Researcher: The target is an immunoglobulin V-set domain-containing protein from Mytilus galloprovincialis.

Target sequence: MNTVQTINSFGVIWFSCYVYIIQGEPVWRVNEKVSGYGDNLTLFCLIDDCCTKAAGWIKFDPVYKTIYLDVRNSKNNTSKDKYAATISNTGFSLVIKNIQKEDINIKYSCLYGFEKSRKKILSQSDAFRGKYSK

Starting minibinder: MSEETKLQIEMLIAILESKIRAFGEFTEMIAEMLETQPGEQREAIINFYLENKKNFIRTSAELLKQIEEKLKQ

The two are predicted to dock like this:
Amino acid sequence: MNTVQTINSFGVIWFSCYVYIIQGEPVWRVNEKVSGYGDNLTLFCLIDDCCTKAAGWIKFDPVYKTIYLDVRNSKNNTSKDKYAATISNTGFSLVIKNIQKEDINIKYSCLYGFEKSRKKILSQSDAFRGKYSK
Amino acid sequence: MSEETKLQIEMLIAILESKIRAFGEFTEMIAEMLETQPGEQREAIINFYLENKKNFIRTSAELLKQIEEKLKQ
Repeated sequence: MNTVQTINSFGVIWFSCYVYIIQGEPVWRVNEKVSGYGDNLTLFCLIDDCCTKAAGWIKFDPVYKTIYLDVRNSKNNTSKDKYAATISNTGFSLVIKNIQKEDINIKYSCLYGFEKSRKKILSQSDAFRGKYSK
Repeated sequence: MSEETKLQIEMLIAILESKIRAFGEFTEMIAEMLETQPGEQREAIINFYLENKKNFIRTSAELLKQIEEKLKQ
């Protein structure tokens, strides 16, 4: 619209606002599809410059069930036989060990501070490759 | 007021509205957890809520202060 200098100034303002907006609703994805039941499946919640806030995982079956309130806290009441978590600069993960039918086709959310991701179904096609994807 | 300042105020208000909505949903989730997971987990859930409430109040107050300062321009 205006000169290159005006664009640069506007870009700085938008970058600042973009940083505020991006720390809103988080999103998660499946890291890599697995071959079948009994495998370990990893979900990854994308958070830039993670993790300065509580980083949690929730499932819905059909009510909220906490998997982790905060993956950074060693005093989690989560079953370590079933779940594990990792942290990195780009986000945090949920490992669902020995994935079974009851883990699939239910909704999961990641939680960063009090910001919750949209409830999203972990579908059979999202979790598996090959014959189990159907 | 300049168009730039007006746009900045609108963005700050949108961020605050989004934060309020997110905290409202968070509070509803906490209430459901307390109804379904009583006993030994209750204190951990309450402490988790109180810490997030403190952060929500602090960061919301910071946003309101920024809006107030921009309105003085």

Modeller: All structures and binding outcomes here are computed predictions, not laboratory measurements.

Researcher: Is M11I, in the binder's first helix, predicted to be harmful or helpful?

Modeller: Neither, apparently, so Met11 stays. Methionine lies against the target's Trp14 and Cys17, while the shorter, branched isoleucine makes no lasting contact. That packing seems to contribute little.

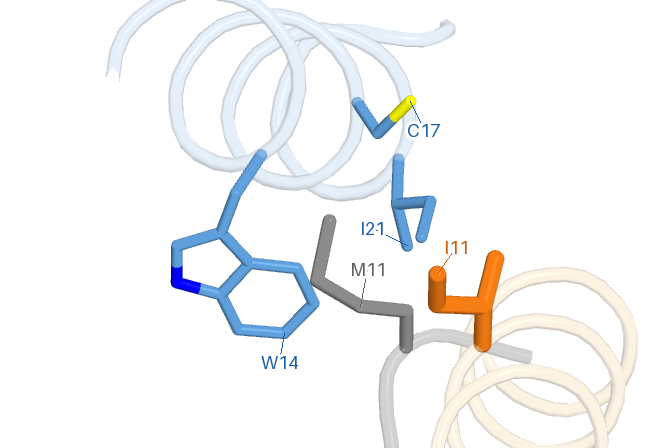
M11I beside target Trp14, Cys17 and Ile21, with the old side chain gray, the new one orange and target residues blue. Here and below, any dashes link polar atoms that lie close in one sampled model; the discussion ignores those that don't recur across predictions.

Researcher: In the model, does L7V tighten or loosen the complex?

Modeller: Neither; predicted binding is about the same, and Leu7 stays. One turn earlier in the helix, leucine rests on the target's Phe10, a contact the smaller valine gives up. This end of the binder appears tolerant of trimming.

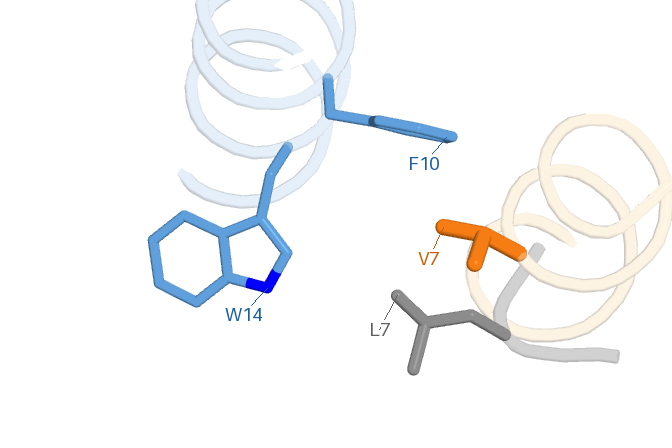
L7V with target Phe10 and Trp14.

Researcher: Does A44M, in the second helix, give better predicted affinity than the best design so far?

Modeller: Yes, and it is carried forward. Alanine just grazes the target's Leu69, while methionine brushes both Leu69 and Asn76. A longer, flexible side chain may fill spare room beside that target loop, though such light contacts explain the gain only partly.

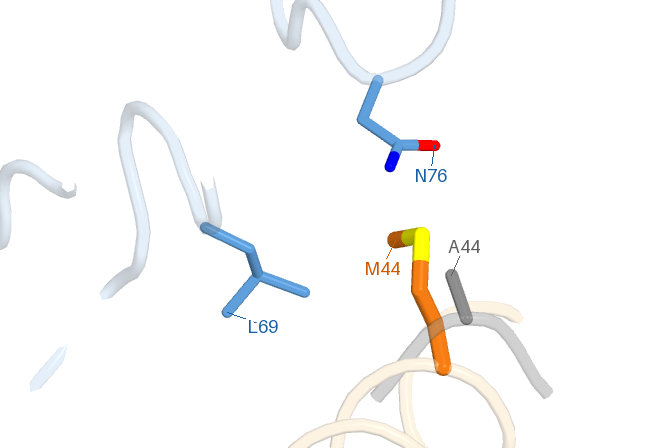
A44M with target Leu69 and Asn76.

Researcher: Would E4L, F23I and M29E together help or hurt the modelled interaction?

Modeller: They hurt it badly and are dropped. Binder Glu4 has no stable contact, but Phe23 packs against the target's Phe114, and Met29 against its Ile58, Tyr64, Leu111 and Lys116. The variant cannot be placed reliably on the target. Losing an aromatic ring or putting charge in a largely hydrophobic patch could each be costly, but this step cannot separate the mutations.

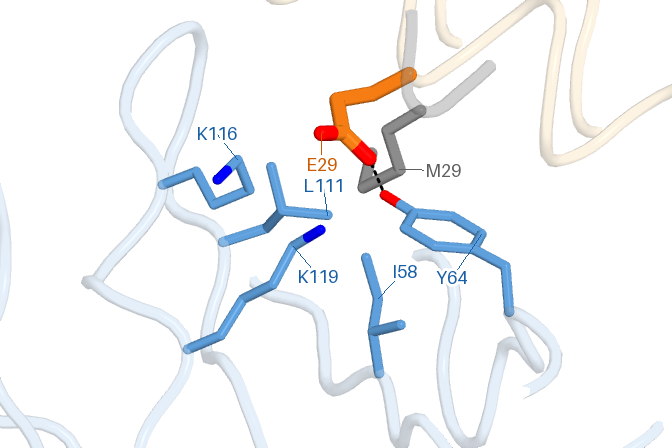
M29E with target Ile58, Tyr64, Leu111 and Lys116.

Researcher: How does the prediction rank T36L against the best design so far?

Modeller: Far below, so Thr36 stays. At the end of the first helix, threonine sits against the target's Val63. Leucine loses that contact and only skims target Tyr64. A small polar residue may suit the helix end better, but the contacts alone do not explain so large a drop.

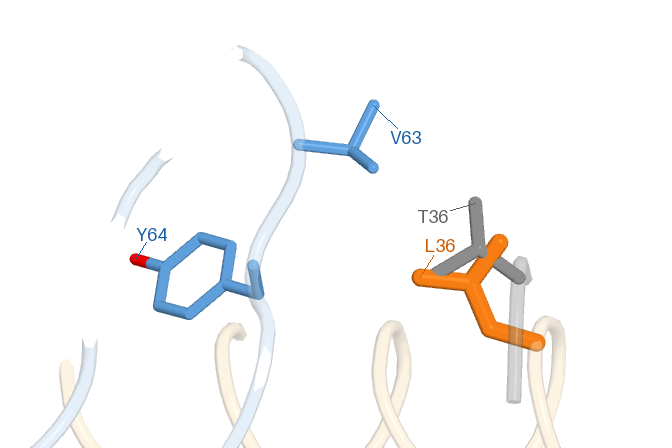
T36L with target Val63 and Tyr64.

Researcher: Does Q8W come out harmful or helpful in the model?

Modeller: Neither, apparently, and it is not kept. Gln8, early in the first helix, has no steady partner on the target, and tryptophan merely brushes the target's Ile13. A large ring probably offers little unless it can be buried.

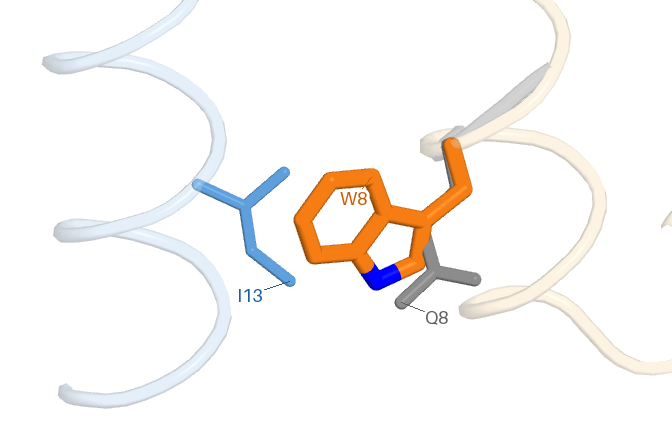
Q8W near target Ile13, with the old binder laid onto the new pose.

Researcher: Does M33E tighten or loosen the computed complex?

Modeller: It loosens it, so Met33 stays. Late in the first helix, methionine packs against the target's Ile58 and Tyr64. Glutamate instead hydrogen-bonds to target Thr66, the binder shifts, and its Phe48 leaves target Leu111. The new bond seems not to repay the lost packing and the cost of drawing a charge out of water.

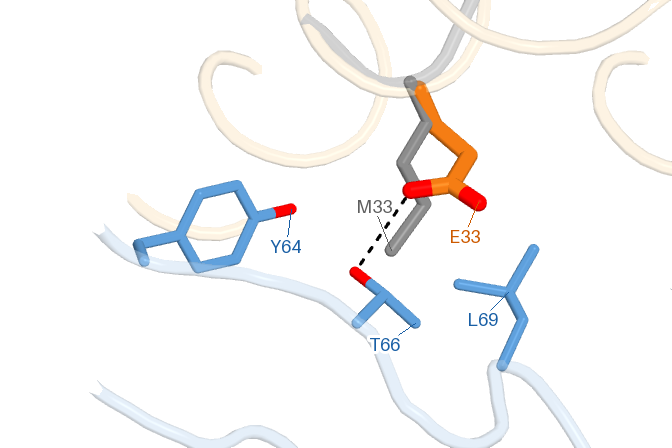
M33E with target Tyr64, Thr66 and Leu69, the old binder laid onto the new pose.

Researcher: Do M11I, E32P and F56I together improve on the predicted affinity of the best design so far?

Modeller: No, it is much poorer, and none is kept. Ile11 loses methionine's contacts with target Trp14, Cys17 and Ile21, while Pro32 still meets target Tyr64 and Ile56 still meets target Phe114. As the pose shifts, binder Lys19 trades target Phe114 for a salt bridge to Glu115, and binder Met33 leaves target Ile58. M11I alone is neutral, so suspicion falls on proline disrupting the helix, the missing ring at 56, or both.

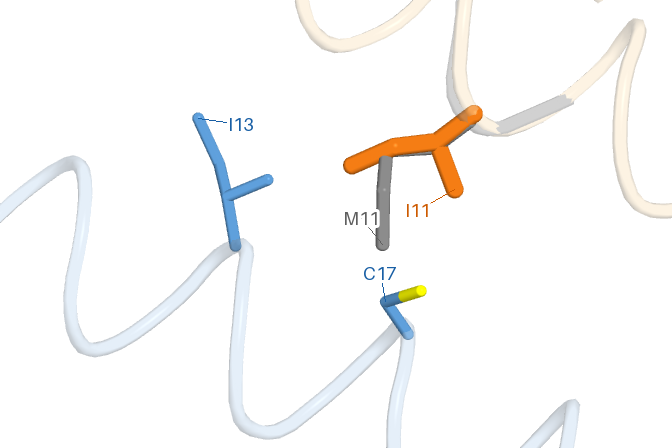
M11I with target Ile13 and Cys17, the old binder laid onto the new pose.

Researcher: Would L7Y, M11T and E32Y be expected to help or hurt?

Modeller: Hurt, severely, so all are discarded. Tyr7 loses leucine's light touch on target Trp14, and Thr11 loses the packing on target Trp14, Cys17 and Ile21. Tyr32 lies against target Tyr64, as glutamate does. The binder moves, taking its Phe26 off target Leu111 and its Met33 off target Ile58. That disturbed hydrophobic packing may be the cost, but no single mutation can be blamed.

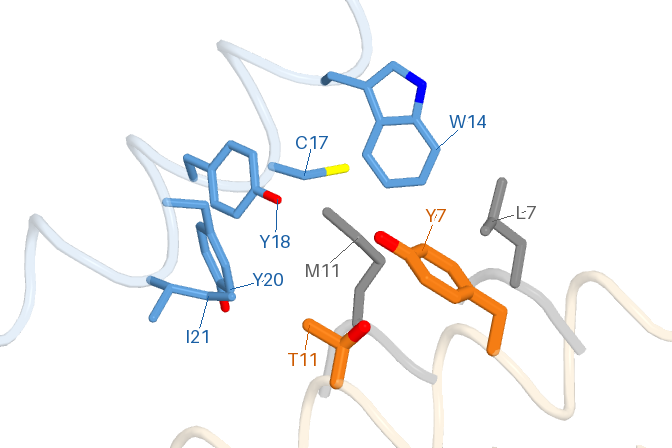
L7Y and M11T with target Trp14, Cys17, Tyr20 and Ile21.

Researcher: Where does A22V rank in predicted binding against the best design so far?

Modeller: Far below it, so Ala22 stays. Midway along the first helix, alanine packs on the target's Phe114. Valine keeps that contact and adds target Glu115, but its branched bulk probably crowds a close fit, and it is less comfortable in a helix.

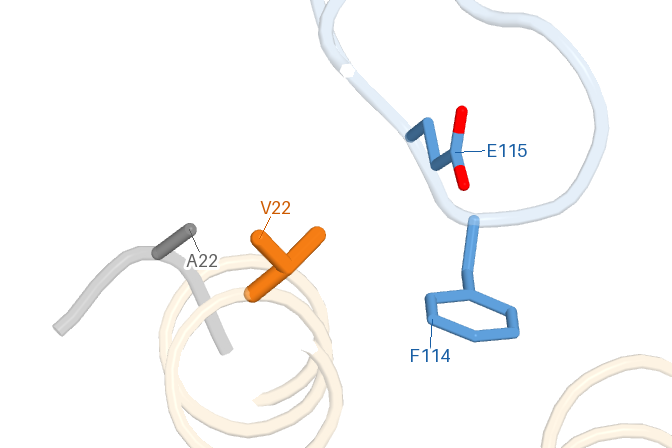
A22V with target Phe114 and Glu115.

Researcher: Is M29W harmful or helpful, by the prediction?

Modeller: Very harmful, apparently, and it is dropped. Met29 fits among the target's Ile58, Tyr64, Leu111 and Lys116, whereas with tryptophan the model finds no dependable binding position. The rigid ring is probably too large for this site.

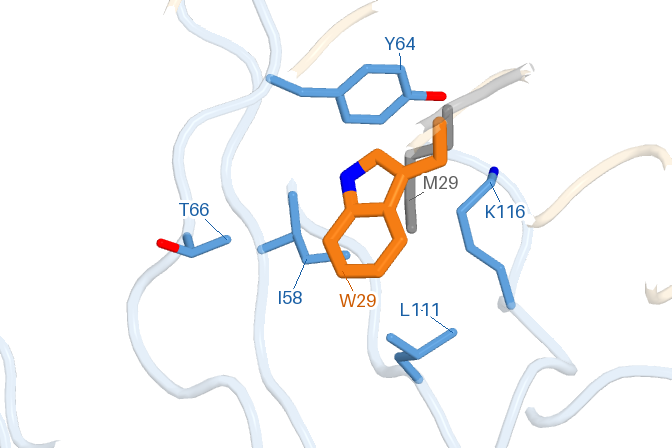
M29W with target Ile58, Tyr64, Leu111 and Lys116, the variant laid onto the earlier design's pose.

Researcher: Does K70V make the modelled complex tighter or looser?

Modeller: Neither, so Lys70 stays. Near the end of the second helix, neither lysine nor valine keeps in contact with the target, which probably explains why removing the charge matters so little.

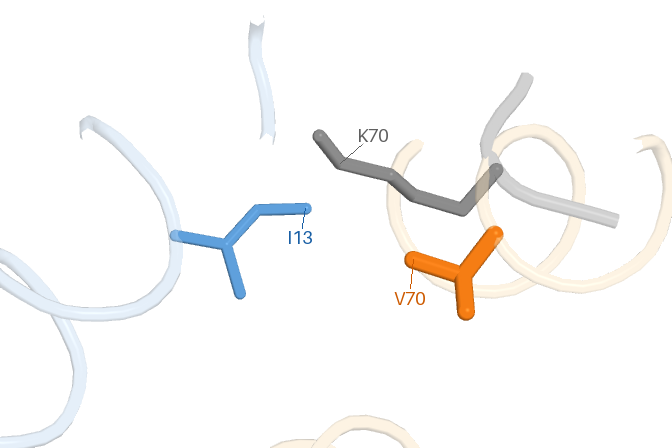
K70V with target Ile13.

Researcher: Is M29K predicted to bind more strongly than the best design so far?

Modeller: No, far more weakly, and Met29 stays again. Its packing on target Ile58, Tyr64, Leu111 and Lys116 gives way to an uncertain pose. Lysine is similarly long and flexible, but would bring a positive charge into a greasy site next to the target's own lysine. The position seems to need nonpolar character as well as fit.

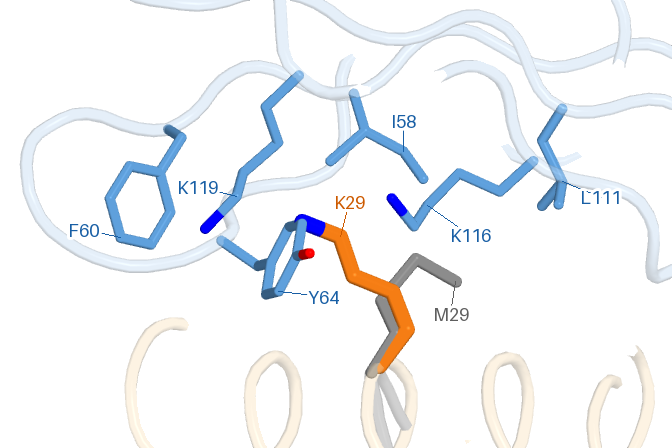
M29K with target Ile58, Tyr64, Leu111 and Lys116, the variant laid onto the earlier design's pose.

Researcher: Would F48N help or hurt the predicted interaction?

Modeller: Help, and it joins A44M in the best design so far. In the second helix, phenylalanine packs on the target's Ala54, Leu69 and Leu111, while asparagine keeps only Leu69. The binder resettles: its Glu32 hydrogen-bonds to target Tyr64, its Gln41 meets target Asn77, and its Met33 moves from target Ile58 and Tyr64 to Leu69. Binder Met29 also leaves Ile58. The bulky ring may have been holding the helices out of a better position.

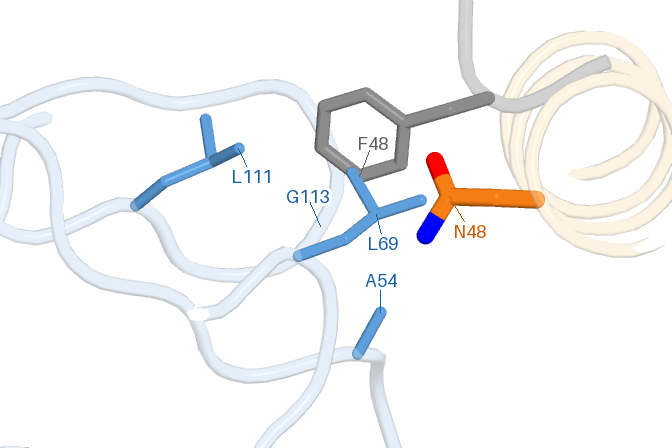
F48N with target Ala54, Leu69, Leu111 and Gly113.

Researcher: How does Q41N compare with the best design so far in modelled binding?

Modeller: It ranks below, so Gln41 stays. At the start of the second helix, glutamine packs against the target's Asn77. The shorter asparagine hydrogen-bonds to it instead, and binder Ile15 gains contact with target Ile22. Glutamine's reach may suit the loop better, though the contacts do not clearly explain the decline.

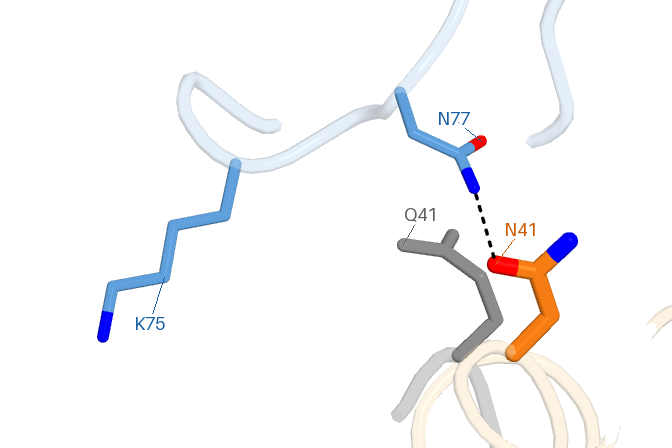
Q41N with target Lys75 and Asn77.

Researcher: Is M33T expected to be harmful or helpful?

Modeller: Very harmful, apparently, and it is not kept. Met33 now rests on the target's Thr66 and Leu69, and with threonine there is no trustworthy pose. A short side chain that branches next to the backbone may fail to reach those residues, and may weaken the helix.

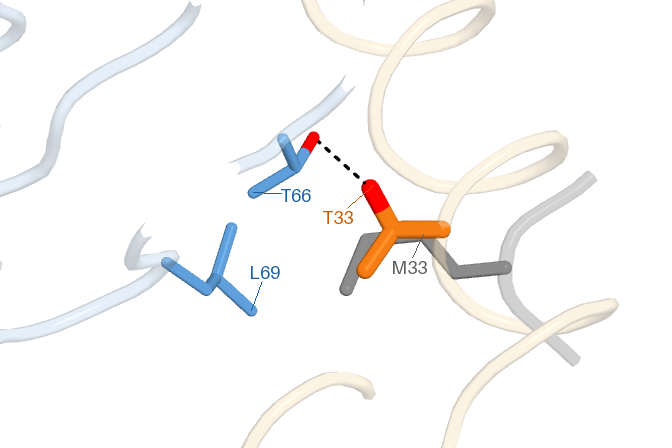
M33T with target Thr66 and Leu69.

Researcher: In the model, does E62A tighten or loosen the complex?

Modeller: Neither, and Glu62 stays. Neither side chain has a lasting target contact from this part of the second helix. Binder Lys19 stops packing on target Phe114, at no evident cost.

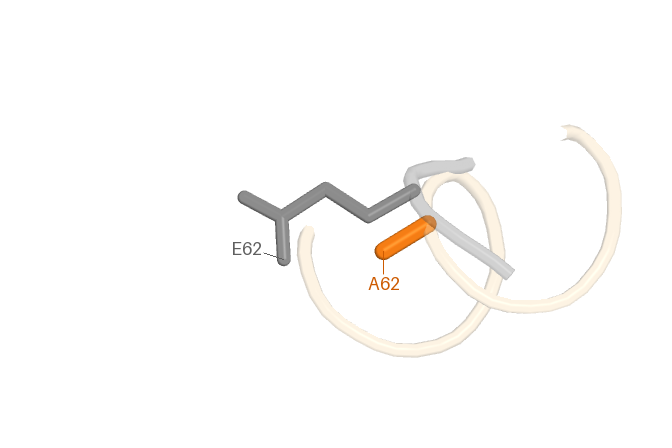
E62A, with no target residue close enough to be drawn.

Researcher: Do M29I, M33N and N55L together give better predicted affinity than the best design so far?

Modeller: Yes, and all three are carried forward. Met29 packs on target Tyr64 and Leu111, whereas Ile29 meets Ile58, Tyr64 and Lys116. Asn33 keeps methionine's packing on target Thr66 and Leu69 and adds a hydrogen bond to Thr66, without glutamate's charge or threonine's early branch. In the second helix, Asn55 only grazes target Lys53, while Leu55 packs on Lys53 and Phe114, plausibly covering more nonpolar surface.

Elsewhere, binder Glu25 forms a salt bridge with target Lys116, and binder Ile30 reaches target Leu69. Binder Glu28 gains a backbone hydrogen bond to target Tyr64 as Glu32 loses its bond there. This step alone cannot divide the credit.

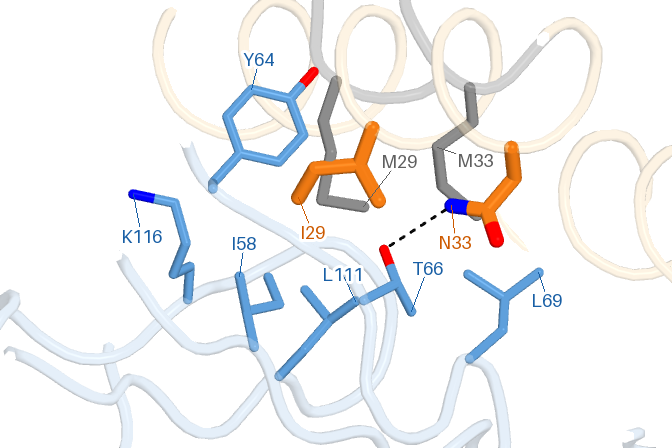
M29I and M33N with target Ile58, Tyr64, Thr66, Leu69, Leu111 and Lys116.

Researcher: Would I29M help or hurt in the prediction?

Modeller: Neither, really, so Ile29 stays. Methionine keeps target Ile58 and Tyr64 and swaps Lys116 for Leu69 and Leu111. Binder Met44 gains target Lys75, but binder Phe26, Ile30 and Asn33 lose packing on target Leu111, Leu69 and Thr66 respectively, and binder Glu51 nears the like-charged target Asp70. Either side chain appears to serve, suggesting that the previous gain comes from M33N, N55L or both.

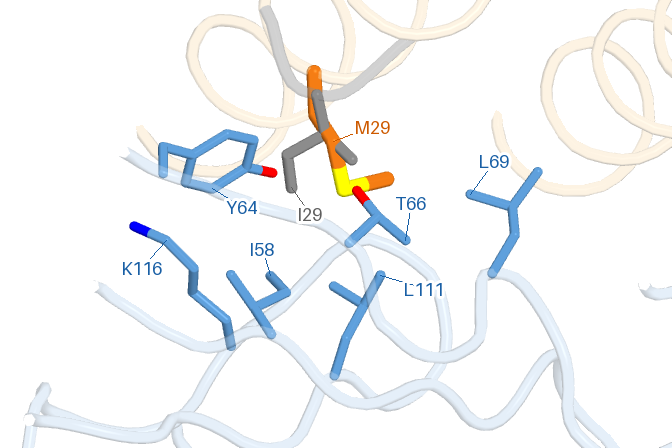
I29M with target Ile58, Tyr64, Leu69, Leu111 and Lys116.

Researcher: Which design is best overall?

Modeller: The one carrying M29I, M33N, A44M, F48N and N55L. Its predicted binding is far better than the starting design's, and its interface is modelled with confidence.

Final sequence: MSEETKLQIEMLIAILESKIRAFGEFTEIIAENLETQPGEQREMIINNYLENKKLFIRTSAELLKQIEEKLKQ

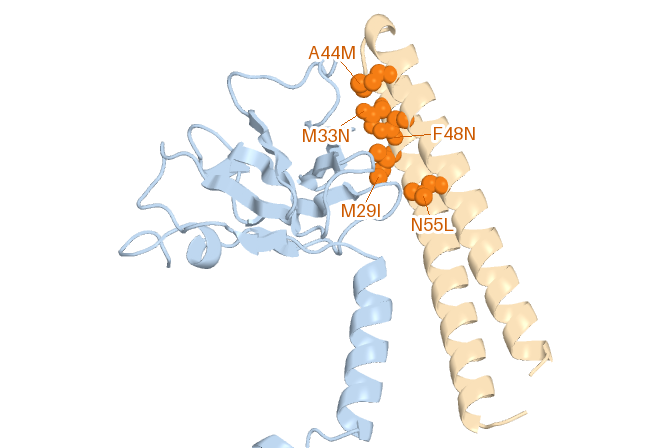
The whole final complex, with the target pale blue, the binder pale orange and side chains that differ from the start as orange spheres.

Researcher: What does this target want from a binder?

Modeller: The predictions favor close nonpolar packing around the target's Phe114, supplied by binder Ala22, Phe23, Phe26, Leu55 and Phe56, with binder Asn52 hydrogen-bonding to its backbone. Position 22 does better small. Binder position 29 suits a medium hydrophobic residue, isoleucine or methionine, against target Ile58 and Tyr64.

Along the target loop from Leu69 to Asn77, the model prefers binder Gln41, a long Met44 and a compact Asn48. Binder position 33 accommodates methionine or, in the final combination, asparagine bonded to target Thr66. Binder Lys19 and Glu25 complement target Glu115 and Lys116, though those salt bridges are not tested on their own.

The predictions argue against charge or a large ring at binder position 29, glutamate or threonine at 33, valine at 22, leucine at 36 and asparagine at 41. Single mutations at 7, 8, 11, 62 and 70 change little. Added bulk or a new hydrogen bond appears useful only when the rest of the binder still sits well on the target.